# Substitutions in a minibinder against a response regulator receiver domain

A histidine, whose ring can both pack against side chains and form hydrogen bonds, sits on a helix of the target among acidic, small polar and aliphatic residues. Beside it lies a stretch rich in proline and arginine. This site belongs to a response regulator receiver domain-containing protein from Micrococcales, and the binder is a helical miniprotein of 77 residues. All structures and binding effects described here are computed, and none has been measured.

Target sequence: MQMESTERRVAVIIEDDADIRHLLESVLTGAGFHVVATGNGLDGIAAVRTHDPLLTTLDVSMPGIDGLETARRIREFSPTHLVMISARTSEGDALRGLEAGADEYLTKPFRPRELRARIEAALRNPRAARSTL

Starting binder: GKEELMQAIIQSIIALDDDGEENARRFKELMAYIEKEYPKYYKQIKKQVKKEGLENYDAKNPTQLQLVMLAMVRVLN

Predicted starting complex, target first:
């Protein structure tokens, strides 16, 4: 019997901009994920809870609850590999994202090849499989 | 149709690499295809690219091309 969690590669997208959401869906589907896309932080948190994704992408500039708070709330219950995507480029902004629980921080505009490479690296040693999680 | 065109544009974004000359060649081919097969969207795309301040993009610059192609996707959303 297949182990359901290791055979099901679920990714959650948390992104309010439809064109970026379409791009992310295509990148993640091409990387072999079953994709659940959401348009706001609260729906995103619910999706992470429901689907237990291996990977989550999170746009920090969404309206409603901010992306740092969204990350903190996800980390209360999920070891998902969390990639923050942000228009903010400062080292301080990146550090705040990592402190909130992100595993990676990408700036906009991001290159899809760069995102794919980071995802592939993360899959070699996912947070959920680490003994320290 | 509209969704096939959107996916073609998205795949072109994903295909961008560091070879600016090849990126520019592929983009020229995409735009020629759109002009021929989707002339109404072609006109809307030109308007949207101008509206976003992107009409003077450098086709050898993959970051600028990505921004242009995302503007094209916005026309189709």
């Amino acid at each position: 019997m297949q182990m359901e969690s290791t055979e099901r590669r679920v990714a959650v997208i948390i992104e309010d901009d439809a064109d970026i959401r379409h791009l992310l869906e295509s990148v993640l589907t091409g990387a072999g994920f079953h994709v659940v896309a959401t348009g706001n932080g609260l729906d995103g948190i619910a999706a992470v809870r429901t689907h237990d994704p291996l990977l989550t992408t999170l746009d920090v500039s969404m309206p409603g609850i901010d992306g740092l708070e969204t990350a903190r709330r996800i980390r209360e219950f999920s070891p998902t590999h969390l990639v923050m995507i942000s228009a903010r480029t400062s080292e301080g902004d990146a550090l705040r994202g990592l402190e909130a629980g992100a595993d990676e921080y990408l700036t906009k505009p991001f290159r899809p090849r760069e995102l794919r490479a980071r995802i592939e690296a993360a899959l070699r040693n996912p947070r959920a499989a680490r003994s320290t999680l | 149709g509209k969704e096939e065109l959107m996916q073609a544009i998205i795949q072109s974004i994903i295909a961008l690499d560091d070879d600016g000359e090849e990126n520019a060649r592929r983009f020229k081919e995409l735009m020629a295809y759109i002009e021929k097969e989707y002339p109404k969207y072609y006109k809307q795309i030109k308007k949207q690219v101008k509206k976003e301040g992107l009409e003077n993009y450098d086709a050898k610059n993959p970051t600028q091309l990505q921004l242009v192609m995302l503007a094209m996707v916005r026309v189709l959303n």

In the starting model, binder helix 1 lies along the target's His22, Leu23, Ser26 and Val27, and the loop after it meets the target's Arg111 and Arg113. Binder helix 4 covers the target's Asp19 and Ile20. Each design makes one substitution in the parent sequence, meaning the best binder so far, and is compared with it.

1. Asp17Glu is predicted to be neutral. The binder's loop aspartate rests against the target's Arg113, whereas the longer glutamate is modelled with a backbone hydrogen bond to the target's Arg111. The binder's Asn77 also gains a hydrogen bond to the target's Asp19. Either acid keeps a negative charge near the arginines, which may explain the tie. The parent sequence stays as it is.

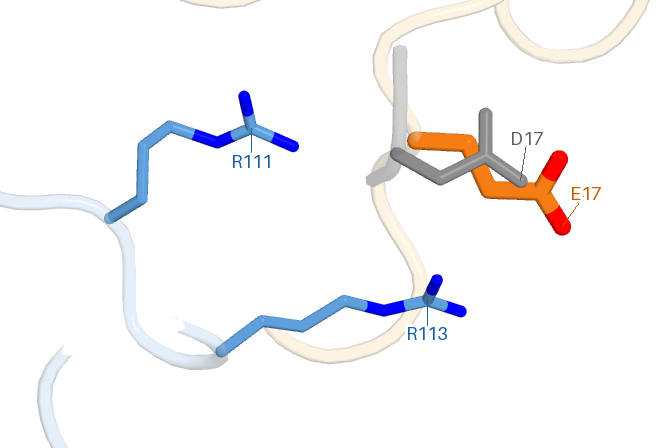
Asp17Glu, with the old side chain in gray, the new one in orange and the target's Arg111 and Arg113 in blue. Only one of the repeated predictions is pictured each time, with dashes for its possible hydrogen bonds; only those that persist from model to model count as bonds in the text.

2. Ile10Leu ranks higher and is carried forward. On binder helix 1, isoleucine packs against the target's His22 and Leu23, and leucine keeps these contacts while also reaching the target's Ser26. Branching farther from the backbone may improve the fit, and leucine generally suits helices better. The hydrogen bond from binder Asn77 to target Asp19 appears again, though it brought no evident gain in design 1.

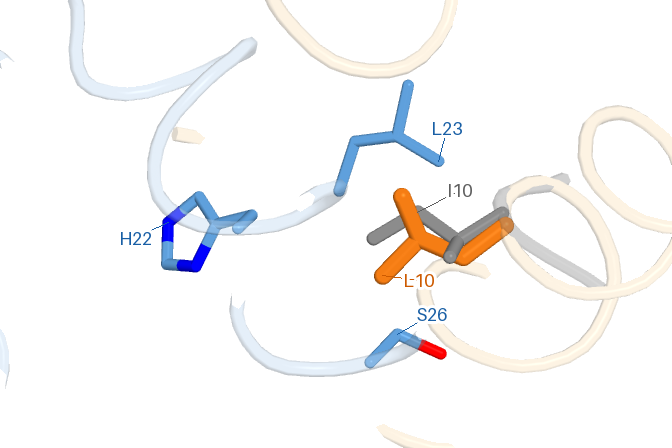
Ile10Leu with the target's His22, Leu23 and Ser26.

3. With Ala15Lys, computed binding is essentially unchanged. This alanine on binder helix 1 only grazes the target's Arg113, and lysine makes no lasting contact with the target. The position probably lies too far toward the edge of the interface for the added charge to matter. Alanine is retained.

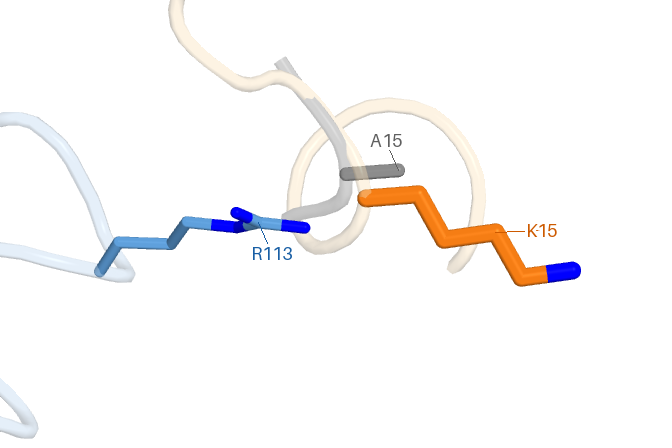
Ala15Lys with the target's Arg113.

4. Asn77Leu is far superior by the score and enters the parent sequence. The binder's last residue gives up hydrogen bonds to the target's Asp19 and His22, and instead packs against both and against the target's Ala18. Hydrogen bonds at an exposed chain end compete with water, so covering this surface with a nonpolar side chain may be worth more.

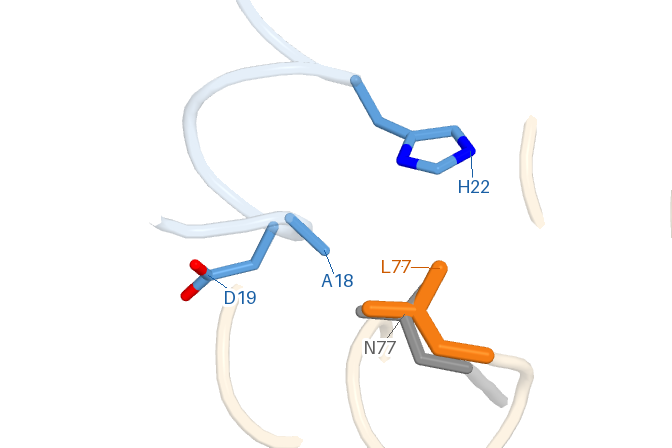
Asn77Leu with the target's Ala18, Asp19 and His22.

5. Leu77Tyr ranks far lower. Where leucine fits against the target's Ala18, Asp19 and His22, tyrosine leaves the binder without a reliably predicted placement. Its large, rigid ring may be too bulky for this patch, although no dependable contacts are available to confirm a clash. Leucine stays.

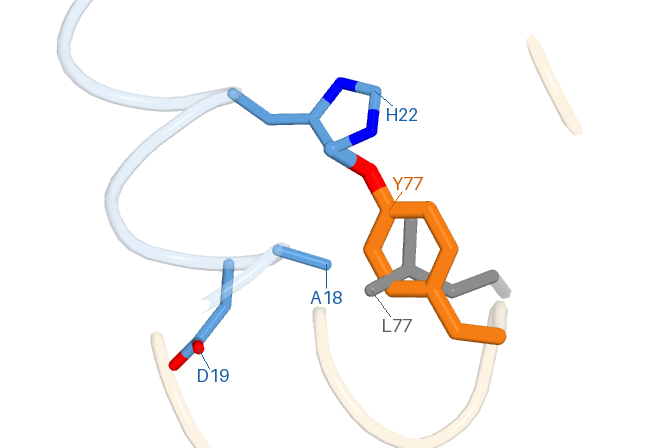
Leu77Tyr with the target's Ala18, Asp19 and His22.

6. Asp18Lys is predicted to be strongly deleterious. In the parent sequence, this loop aspartate forms a salt bridge with the target's Arg111, and with lysine the arrangement of the complex becomes uncertain. Reversing the charge probably turns attraction into repulsion, and the substitution is dropped.

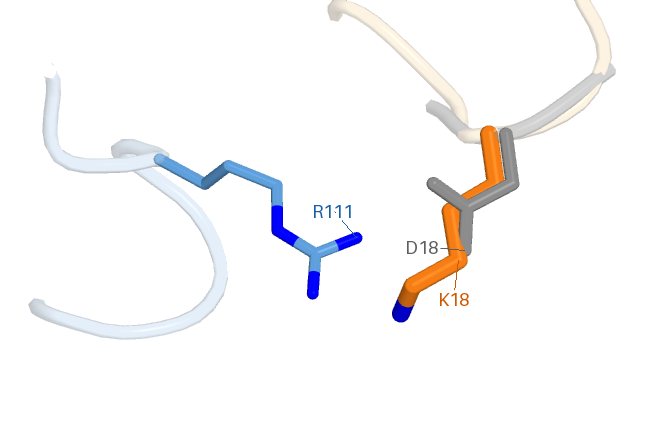
Asp18Lys, overlaid on the parent's pose, with the target's Arg111.

7. Val73Tyr makes computed binding go up. On binder helix 4, valine packs only against the target's Asp19. Tyrosine keeps that contact and extends to the target's His22, adding both packing and a hydrogen bond. Elsewhere, binder Leu10 loses contact with target Ser26, and binder Leu77 with target His22. Engaging the histidine through tyrosine appears to outweigh these losses, and the parent sequence now carries Ile10Leu/Val73Tyr/Asn77Leu.

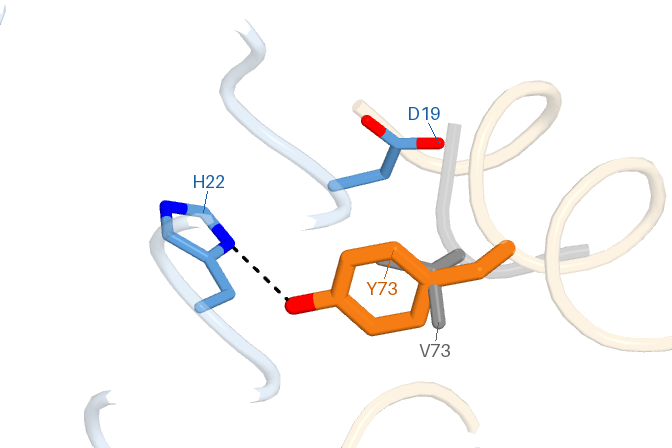
Val73Tyr with the target's Asp19 and His22.

8. Arg74Gln is far inferior by the score. The arginine on binder helix 4 lies against the target's Asp19 and forms a salt bridge with it, while the glutamine design yields no trustworthy complex. Glutamine can donate hydrogen bonds but is shorter and uncharged, which suggests that charge, reach or both matter here. Arginine is kept.

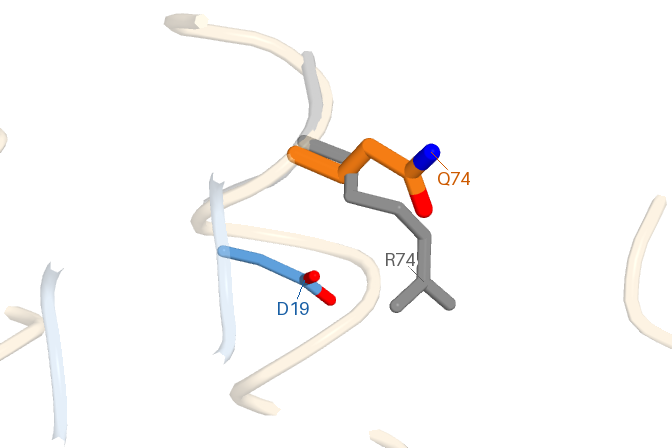
Arg74Gln, overlaid on the parent's pose, with the target's Asp19.

9. With Asp17Ser, computed binding goes down sharply. The loop aspartate leans on the target's Arg113, whereas serine only brushes that residue and the target's Arg111. Because glutamate is tolerated in design 1, the loss of negative charge is a likelier cause than the loss of aspartate's exact shape. The parent sequence is unchanged.

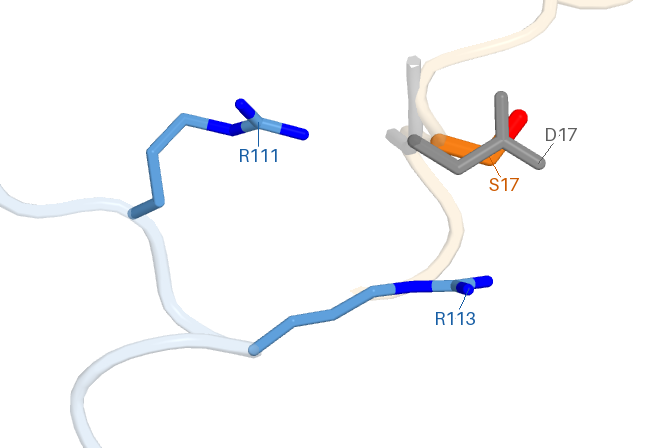
Asp17Ser with the target's Arg111 and Arg113.

10. Leu70Arg ranks much lower and is discarded. In the parent sequence, this helix 4 leucine sits against the target's Asp19 and Ile20. With arginine, the binder cannot be placed with any certainty. The nearby acid might seem to invite a positive charge, but the position probably needs a nonpolar side chain to cover the isoleucine.

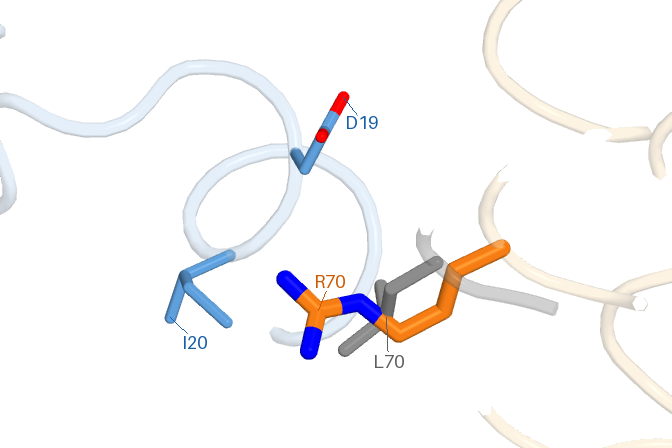
Leu70Arg with the target's Asp19 and Ile20.

11. Tyr73Ser is predicted to be highly deleterious. Tyrosine packs against the target's Asp19 and His22 and hydrogen bonds to the latter, while serine gives no well-defined binding mode. Serine retains a hydroxyl but has little reach or packing surface. Valine supports an interface without any hydroxyl, so nonpolar bulk seems to be the basic requirement. Tyrosine remains.

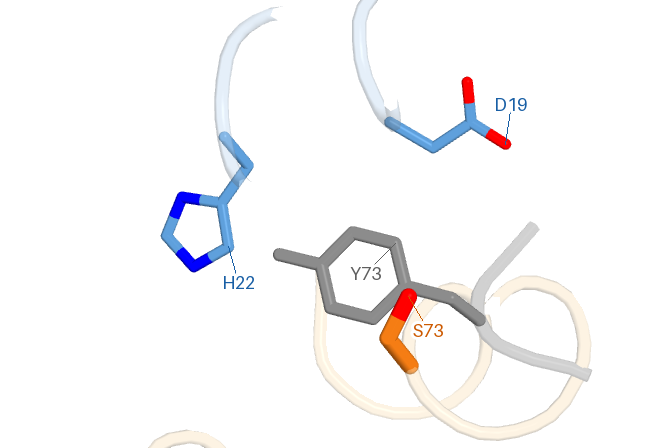
Tyr73Ser with the target's Asp19 and His22.

12. Gln11Leu sends computed binding down steeply. Glutamine on binder helix 1 hydrogen bonds to the target's Ser26, which a leucine side chain cannot do, and the resulting model is unreliable. The serine hydroxyl may need a polar partner, so glutamine stays. Trading a hydrogen bond for a leucine, favorable in design 4, evidently depends on the surroundings.

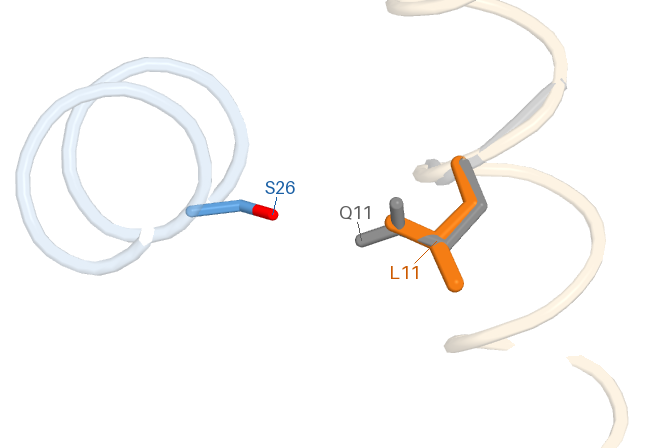
Gln11Leu, overlaid on the parent's pose, with the target's Ser26.

13. Leu77Val is inferior by the score and is not kept. At the binder's end, leucine now packs against the target's Ala18 and Asp19, whereas valine only skims the target's Ala18 and His22. Binder Leu70 also loses its contact with target Asp19. Together with the asparagine and tyrosine results, this suggests a preference for a nonpolar side chain of about leucine's size.

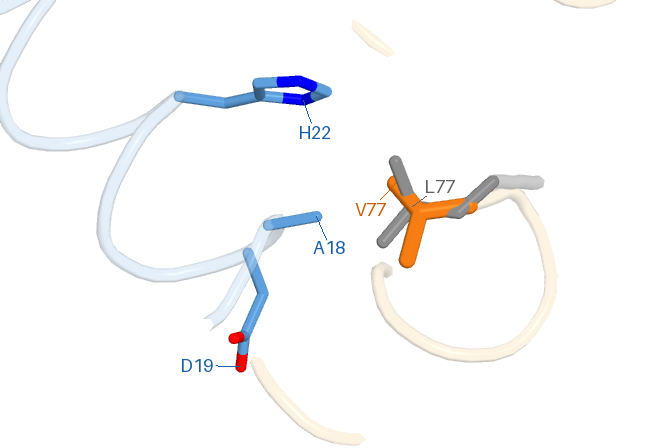
Leu77Val with the target's Ala18, Asp19 and His22.

14. Leu16Tyr ranks far lower than the parent sequence. This loop leucine makes only glancing contact with the target's Arg111 and Arg113, yet tyrosine leaves the binder's position in doubt. The contacts do not explain so large an effect, though a change in the loop's shape is possible. Leucine is retained.

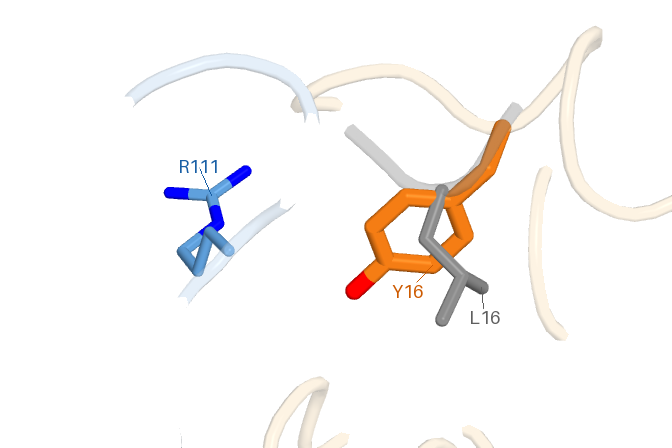
Leu16Tyr, overlaid on the parent's pose, with the target's Arg111.

15. For Asp17Arg, the predicted effect is strongly deleterious. The loop aspartate contacts the target's Arg113, and no convincing complex emerges once arginine replaces it. Repulsion from the target's Arg111 and Arg113 is a plausible cause, consistent with glutamate being tolerated and uncharged serine faring badly. Aspartate stays.

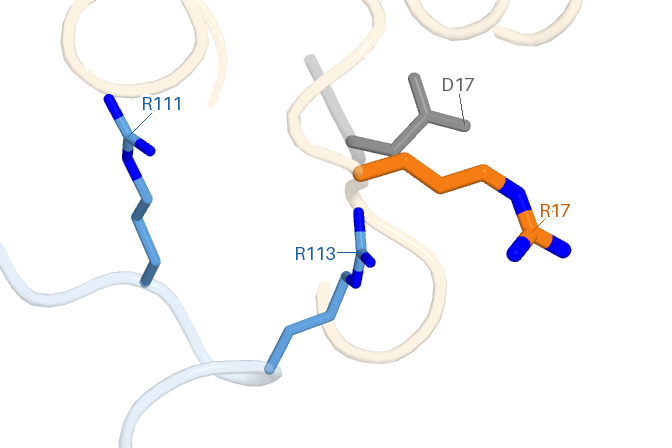
Asp17Arg with the target's Arg111 and Arg113.

16. Leu10Thr brings computed binding down by a wide margin. Leucine on binder helix 1 covers the target's His22 and Leu23, while the threonine design has no dependable placement. Threonine branches near the backbone like the original isoleucine, so its smaller size and polar hydroxyl are likelier causes than branching alone. The substitution is dropped.

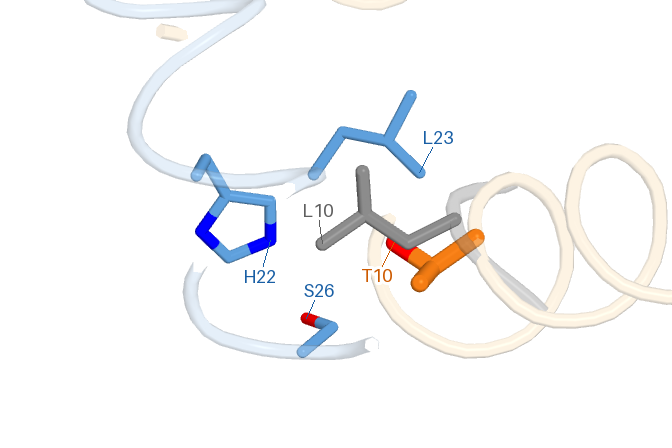
Leu10Thr with the target's His22, Leu23 and Ser26.

17. Ile14His is greatly inferior by the score. Isoleucine on binder helix 1 nestles against the target's Leu23, Ser26 and Val27, and with histidine the predicted docking is uncertain. A flat, polar ring probably matches this largely aliphatic patch poorly. Isoleucine is kept.

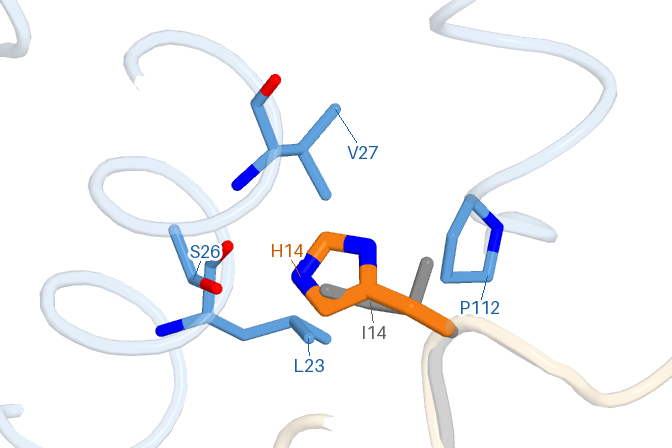
Ile14His, overlaid on the parent's pose, with the target's Leu23, Ser26, Val27 and Pro112.

The best binder overall is design 7, carrying Ile10Leu/Val73Tyr/Asn77Leu. It ranks far higher than the starting binder, and its interface is predicted with confidence.

Final binder: GKEELMQAILQSIIALDDDGEENARRFKELMAYIEKEYPKYYKQIKKQVKKEGLENYDAKNPTQLQLVMLAMYRVLL

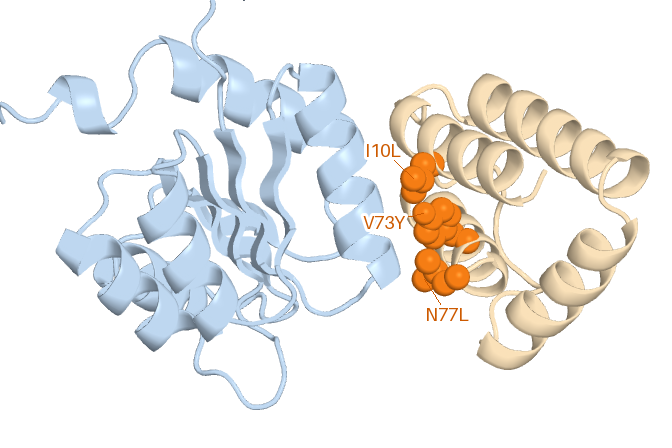
The final complex, with the target in pale blue, the binder in pale orange and the side chains changed by Ile10Leu/Val73Tyr/Asn77Leu as orange spheres.

Along the target's helix from His22 to Val27, the predictions favor aliphatic side chains at binder positions 10 and 14, with binder Gln11 as a polar partner for target Ser26. Around the target's Asp19, they favor leucine at binder position 70, a salt-bridging arginine at 74, a tyrosine at 73 that reaches target His22, and a leucine at 77. Facing the target's Arg111 and Arg113, they favor acids at binder positions 17 and 18. The modelled interface also includes binder Ile13 on target Leu23, binder Thr63 and Leu67 on target Pro109, and a hydrogen bond from binder Gln66 to the backbone of target Phe110, although no substitution tests these.

In the binder, the predictions argue against positive charge at 17 or 18, loss of charge at 17 or 74, polar or charged replacements at 10, 14 and 70, and a nonpolar one at 11. They also disfavor serine at 73, tyrosine at 16, and either valine or tyrosine in place of leucine at 77. Overall, they favor a binder that keeps its complementary charges and covers the target's helix with side chains of well-matched size.